The target was a STAS domain-containing protein from Nitrospiria.

Target sequence: MYCEQRVRNGTTILECFGRFDETDTNQFVQTLEQLQGQGIRDIILNLSPVYYLDPKVVNLLIFAQQFIQANAGTISLVSPLSSVRNELIRGNIHNTIPTFESLYDAMHRPHSAYAECSS

Starting nanobody, numbered sequentially along the chain: QVQLQESGGGLVQPGGSLRLSCAASGTNFSANLMGWYRQAPGKERELVASISSDGNIYYAESVEGRFTISRDNVKNTLYLQMNSLKPEDTAMYYCRDFNTLSWGQGTQVTVSS

A model of the two together, with the target as the first chain:
């Protein structure tokens, strides 16, 4: 897996590509620590370019949320409509971390996006 | 001042067990995300396990099913129970407080026949 840090409209986006499996754990944790060292508190983790997510790394996403929250930050996810999304649903990530179908939706949410998306 | 004191390392044969402890002071231990890292000779320091204040746990694949992380919020102590130890587990083990970004001094674990 390869991740790039981007800033767009004051929002930091961590965009990840390829396969996300346990061999990526150390690099992913180091990336989170680098963001914290830069003073970055709020991120969008864009997994839309990820084509494979190992079920065993789903808990690493929970660690990421807890790490960001421990540093007074927030995290949200962008997930594709593929097998990756199914792994996130099986791990109950969509009920734990705010998850969006597109980067546009993740970036254009108001402070109460869930409440305003009521049907 | 945050202080993290690891103990319980030592020399053990393959298949043996050790229990590591990390006594914490100068921090709000019960509210903090805590974890264990290890560093083998010539390798980068790697996350082994973590435990949140809410009890959510992460394990690295290499240790899952053999290691157990736990915490005692009364004693402000983090634990790592290491079973079925392998030579590959030989490393310096470090306690980490992710809220203060503090490290312990480390405790050496050596697994050799």

All structures and binding outcomes described here were computed, not measured.

## Candidate 1

Y58K produced a large predicted loss. In the binder's CDR2, Y58 had hydrogen-bonded to target T25 and lain against T25, N59 and L60. The lysine variant could not be placed reliably, perhaps because a flexible, charged chain covers this partly nonpolar patch poorly.

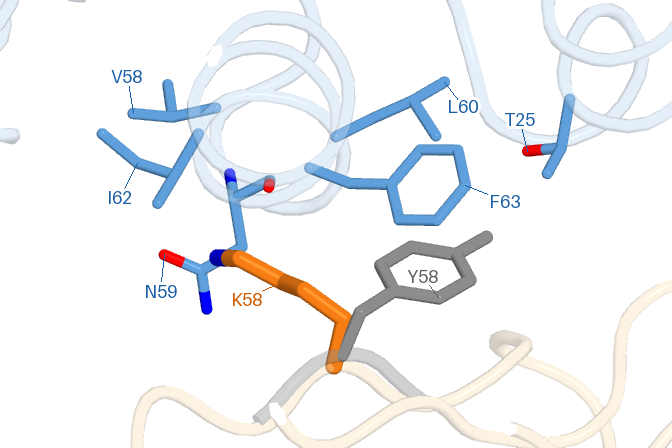
Y58K laid onto the earlier pose near target T25, N59 and L60, with the old side chain gray, the new one orange and target residues blue. Dashes in these pictures mark polar contacts in a single prediction; the text follows the consensus of the predictions, so the two can differ.

## Candidate 2

S52E was predicted to impair binding severely. The small CDR2 serine had formed a hydrogen bond with target Q66. Glutamate can accept such bonds, but its length and charge may have been hard to accommodate, and no dependable complex emerged.

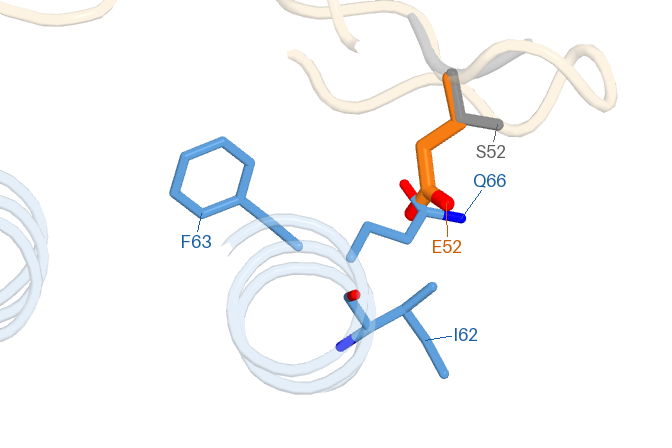
S52E overlaid on the earlier pose beside target I62, F63 and Q66.

## Candidate 3

L33I+N99E came out far behind in the prediction. L33 in CDR1 had rested on target F63, Q66 and F67, and N99 in CDR3 on target A70. The variant's placement was uncertain; either isoleucine's branching near the backbone or a charge beside alanine could have been responsible.

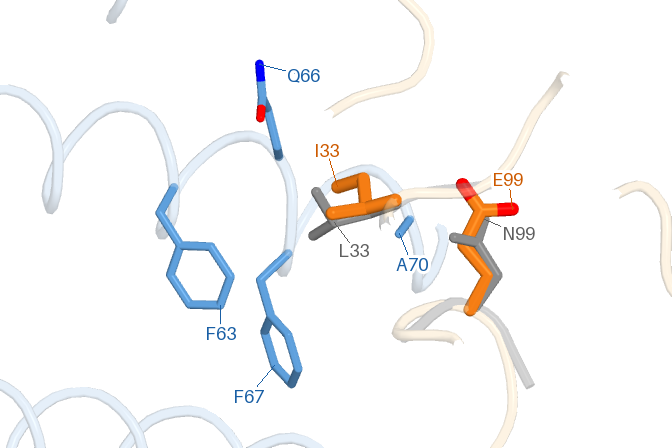
L33I+N99E on the earlier pose, with target F63, Q66, F67 and A70.

## Candidate 4

L33F gave a predicted gain and became the incumbent. Phenylalanine kept leucine's contacts with target F63, Q66 and F67 and also reached A70. Its broad, flat ring probably fitted the target's aromatic surface more fully.

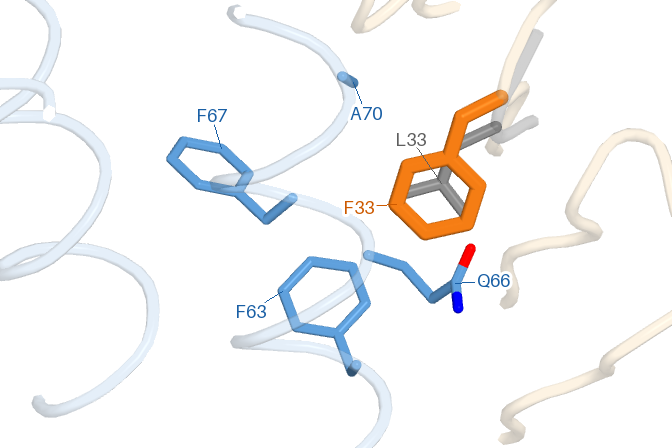
L33F against target F63, Q66, F67 and A70.

## Candidate 5

Y58S+F98I was a much poorer predicted binder. In the incumbent, Y58 lay against target N59, L60 and F63, while F98 in CDR3 met target F63 and F67 and made a backbone hydrogen bond to N71. Both mutations removed rings from the contact around F63, which may explain why the model found no convincing arrangement.

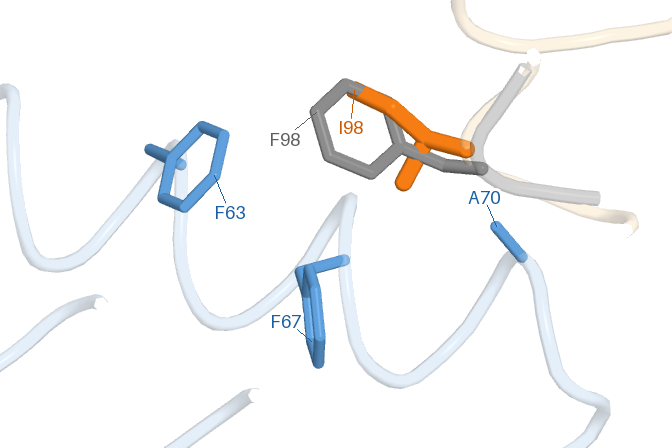
F98I superimposed on the earlier pose near target F63, F67 and A70.

## Candidate 6

With S52T+L101D, the predicted loss was large. Binder S52 now only grazed target Q66, and L101 in CDR3 leaned on target Q36. One mutation added a branch and the other replaced a hydrocarbon with an acid, but without a trustworthy pose neither could be singled out.

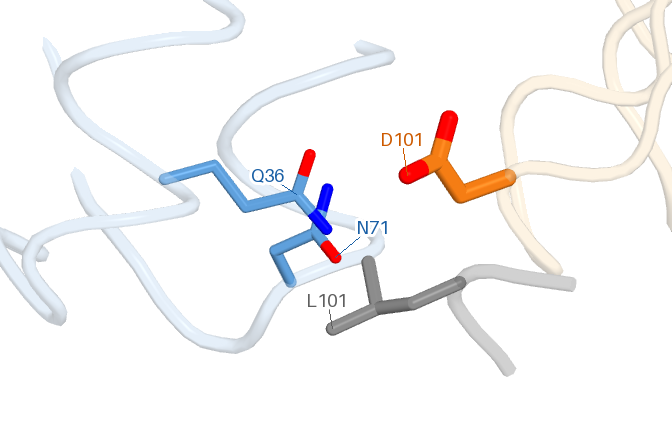
L101D with target Q36 and N71.

## Candidate 7

Y58T+F98L was predicted to bind far worse, and its docking was unresolved. Threonine offered less reach toward target N59 and L60, while leucine kept position 98 hydrophobic but gave up the ring beside target F63 and F67. Either loss of surface might have sufficed.

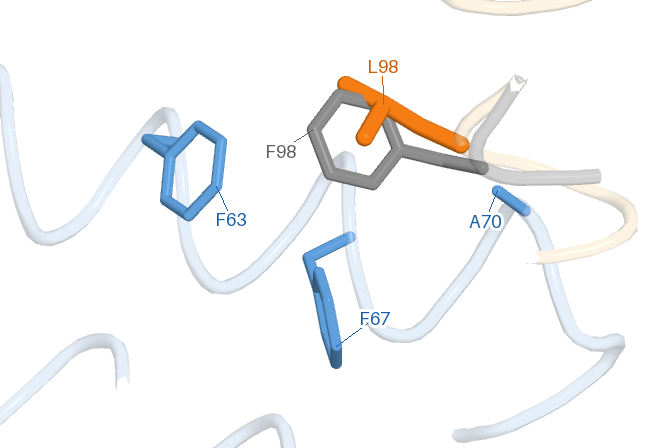
F98L set on the earlier pose beside target F63, F67 and A70.

## Candidate 8

F33L+F98R fell far behind the incumbent in the prediction. It restored the leucine that had not reached target A70 and put a positive charge where F98 had met target F63 and F67. Because L33 had supported a complex in the starting design, arginine seemed the likelier reason that no credible one formed.

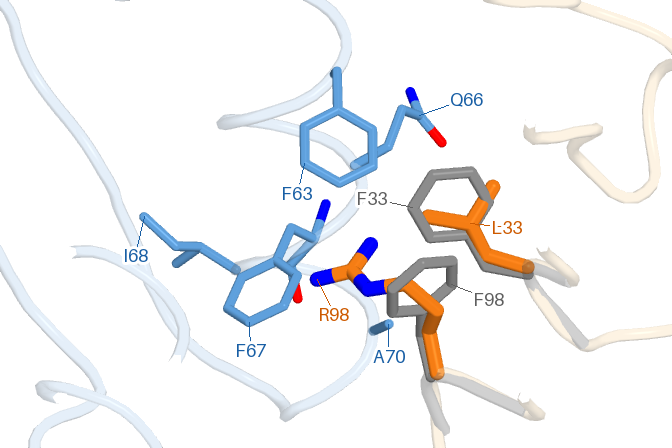
F33L+F98R overlaid on the earlier pose near target F63, Q66, F67 and A70.

## Candidate 9

R96Q+F98Y brought a large predicted loss, with no settled binding mode. R96 in CDR3 hydrogen-bonded to target Q36 in the incumbent and had paired with target E33 in the starting design. Glutamine removed its charge, while tyrosine added a hydroxyl to the ring facing target F63 and F67. Their effects could not be separated.

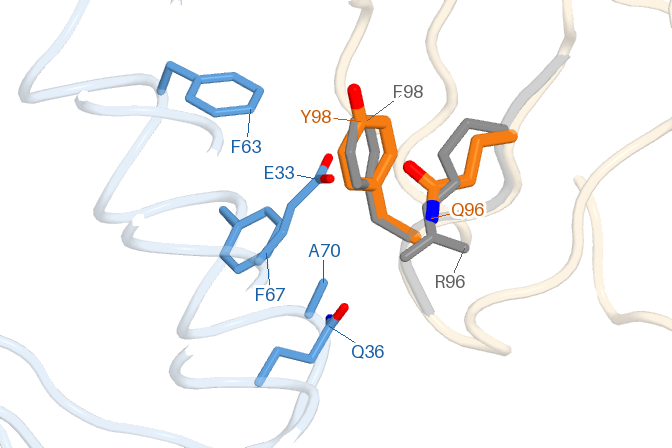
R96Q+F98Y on the earlier pose, with target E33, Q36, F63 and F67.

## Candidate 10

Y58A was predicted to impair binding greatly. A lone methyl group could hardly replace tyrosine's coverage of target N59, L60 and F63, and the complex became uncertain. This single mutation suggested that position 58 needed substantial nonpolar bulk.

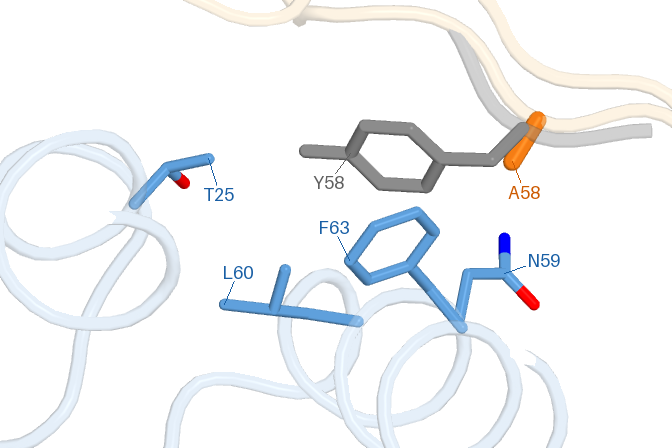
Y58A laid onto the earlier pose near target T25, N59, L60 and F63.

## Candidate 11

S52R+F98Y came out far behind in the prediction and lacked a reliable pose. A long cation replaced the serine at the edge of target Q66, and a hydroxyl again extended the ring beside target F63 and F67. Both tyrosine variants had now fared badly, though each carried a second plausible cause.

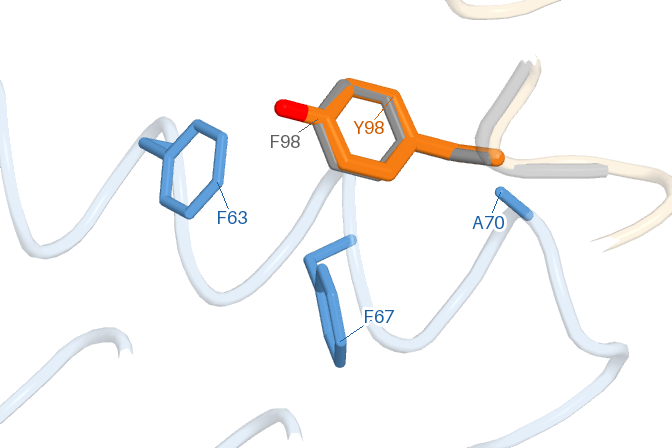
F98Y superimposed on the earlier pose beside target F63, F67 and A70.

## Candidate 12

F33I+Y58Q was a far poorer predicted binder. Both original rings had touched target F63, with F33 extending toward A70 and Y58 toward L60. A branched aliphatic group and a polar amide presumably covered this stretch less well, although no dependable structure showed how.

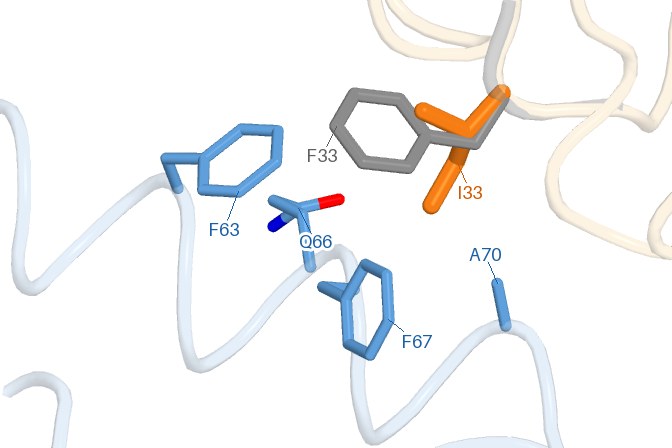
F33I on the earlier pose, facing target F63, Q66, F67 and A70.

## Candidate 13

S52N gave a predicted loss. Asparagine settled against target Q66, which serine had only brushed, but made no hydrogen bond to it. An amide enclosed without a partner can be costly, yet the contacts alone did not explain the result.

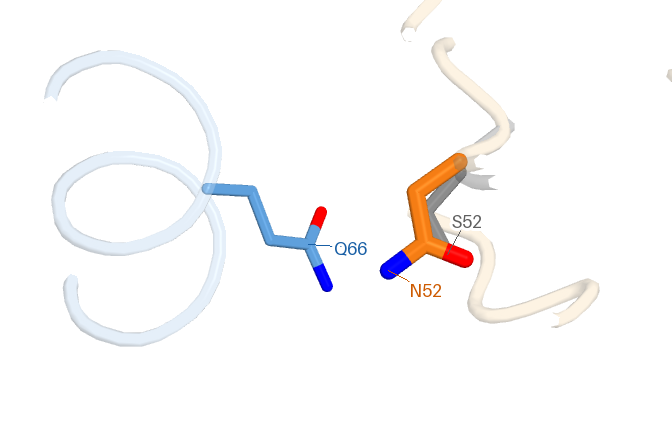
S52N beside target Q66.

## Candidate 14

F33W was predicted to bind much worse. Phenylalanine had fitted against target F63, Q66, F67 and A70, whereas the tryptophan variant could not be docked with confidence. The double ring may have been too large or awkwardly shaped for the site.

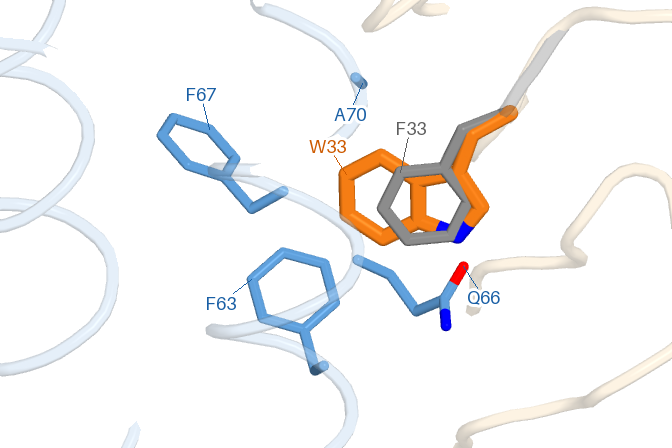
F33W overlaid on the earlier pose against target F63, Q66, F67 and A70.

## Candidate 15

N32K+L101N came out ahead in the prediction and became the incumbent, retaining F33. Position 32 in CDR1 made no persistent target contact before or after. N101 touched target Q36 more lightly than leucine had, and binder N99 lost its contact with target A70. These contacts did not account for the gain, and neither mutation was tested alone.

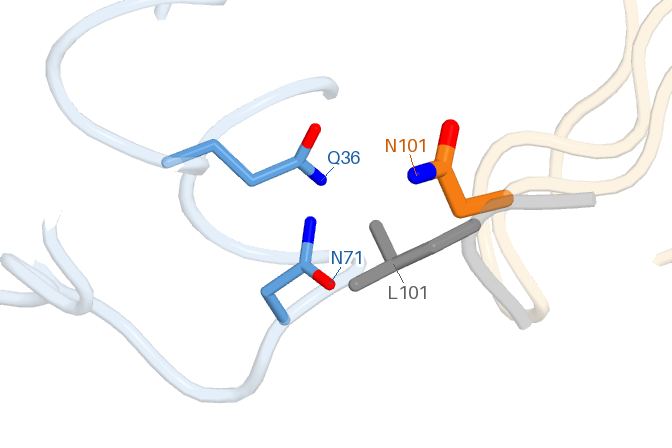
L101N with target Q36 and N71.

## Candidate 16

S52N+Y58L was predicted to improve binding, and both mutations joined the incumbent. N52 now hydrogen-bonded to target Q66 as well as resting on it. L58 kept tyrosine's contacts with target N59, L60 and F63 and added T25, so an aromatic ring was evidently dispensable there. Binder E61 lost its salt bridge to target K56 and met T23, while binder E64 came near the like-charged target E22.

Since S52N alone had been unfavorable in an earlier background, leucine may have let the loop sit where the amide could bond. Y58L was never isolated, however, so the credit belonged to the pair.

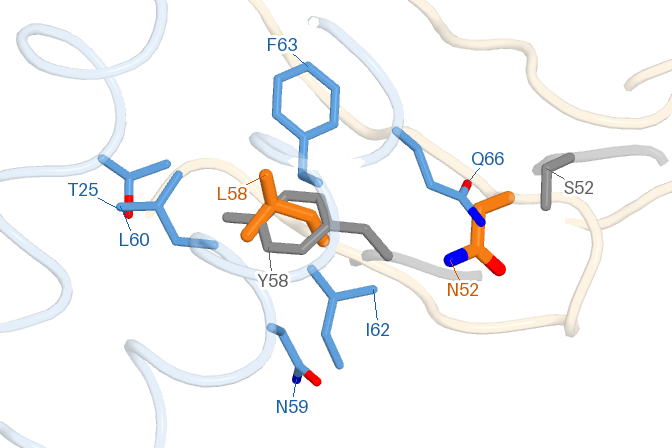
S52N+Y58L against target T25, N59, L60, F63 and Q66.

## Candidate 17

F33W+N52S led to a large predicted loss. Tryptophan touched target F63, Q66 and F67, just as phenylalanine did in the incumbent, so its extra bulk reached nothing new. Serine gave up the hydrogen bond to target Q66 and most of that contact. The lost bond and a poor tryptophan fit could both have contributed.

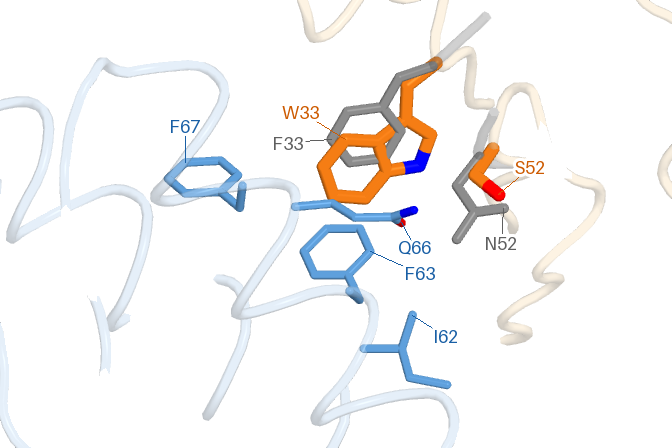
F33W+N52S near target I62, F63, Q66 and F67.

## Candidate 18

R96S+N101H was a poorer predicted binder. The incumbent's R96 formed a salt bridge with target E33, whereas serine made no lasting contact. H101 exchanged a faint contact with target Q36 for equally faint ones with A70 and N71. Losing the charge pair was the more obvious explanation, though it was not tested separately.

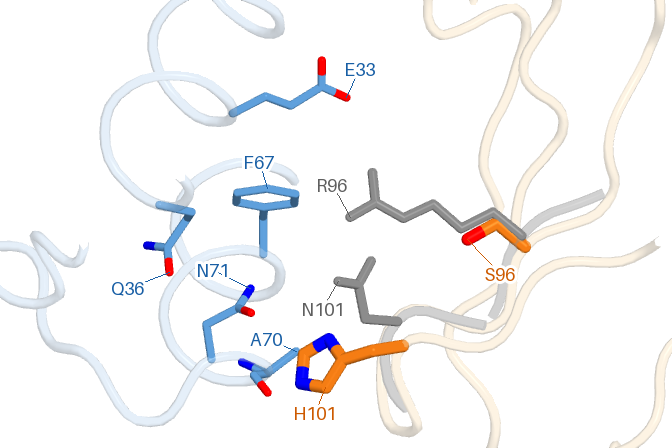
R96S+N101H with target E33, Q36, A70 and N71.

## Candidate 19

F33V+S50W was predicted to impair binding sharply. Valine lost target F63 and F67 and only skimmed Q66. In CDR2, W50 spread over target I62, F63 and Q66, where serine had touched F63 alone. Binder I57 gained a backbone hydrogen bond to target N59, but binder L58 lost contact with N59 and binder E61 with target E22. The new bulk apparently rearranged the interface without compensating for the missing phenylalanine.

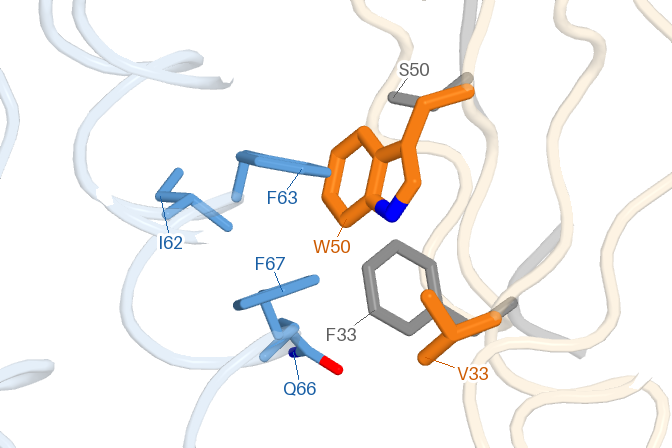
F33V+S50W against target I62, F63, Q66 and F67.

## The resulting design

Candidate 16 was the best overall, carrying N32K+L33F+S52N+Y58L+L101N. It was predicted to bind far better than the starting nanobody, with a confidently modelled interface.

Final sequence: QVQLQESGGGLVQPGGSLRLSCAASGTNFSAKFMGWYRQAPGKERELVASINSDGNILYAESVEGRFTISRDNVKNTLYLQMNSLKPEDTAMYYCRDFNTNSWGQGTQVTVSS

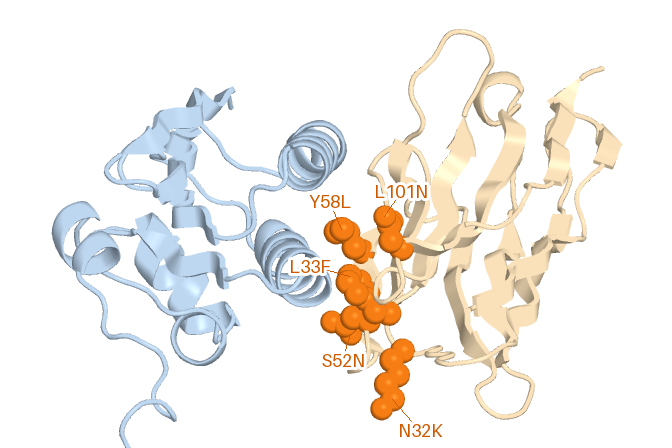
The whole final complex, with the target pale blue, the binder pale orange and side chains that differ from the start as orange spheres.

## What the target wanted

The predictions favored well-fitted nonpolar cover of the helical surface around target F63 and F67, supplied by binder F33, L47, L58 and F98, with the small S50 alongside. Position 33 did best with phenylalanine; leucine was weaker, and variants with tryptophan, isoleucine or valine fell far behind. Position 58 suited leucine or tyrosine, but not the small, polar or charged residues tried. Every replacement of F98 fared badly, although always alongside another mutation.

Around this core, the favored design had polar partners: binder N52 for target Q66, R96 and Y37 for target E33, and E46 for target N26. Asparagine at 52 was favored only in the company of L58, K32 and N101, the last two of which made little or no contact. Binder E61 and E64 remained near the like-charged target E22, and changing them went untested.

On these predictions, a binder should keep the two phenylalanines and the arginine, and avoid charge at 52, 58 or 98, oversized rings at 33 and possibly 50, and any stripping of the nonpolar cover around target F63.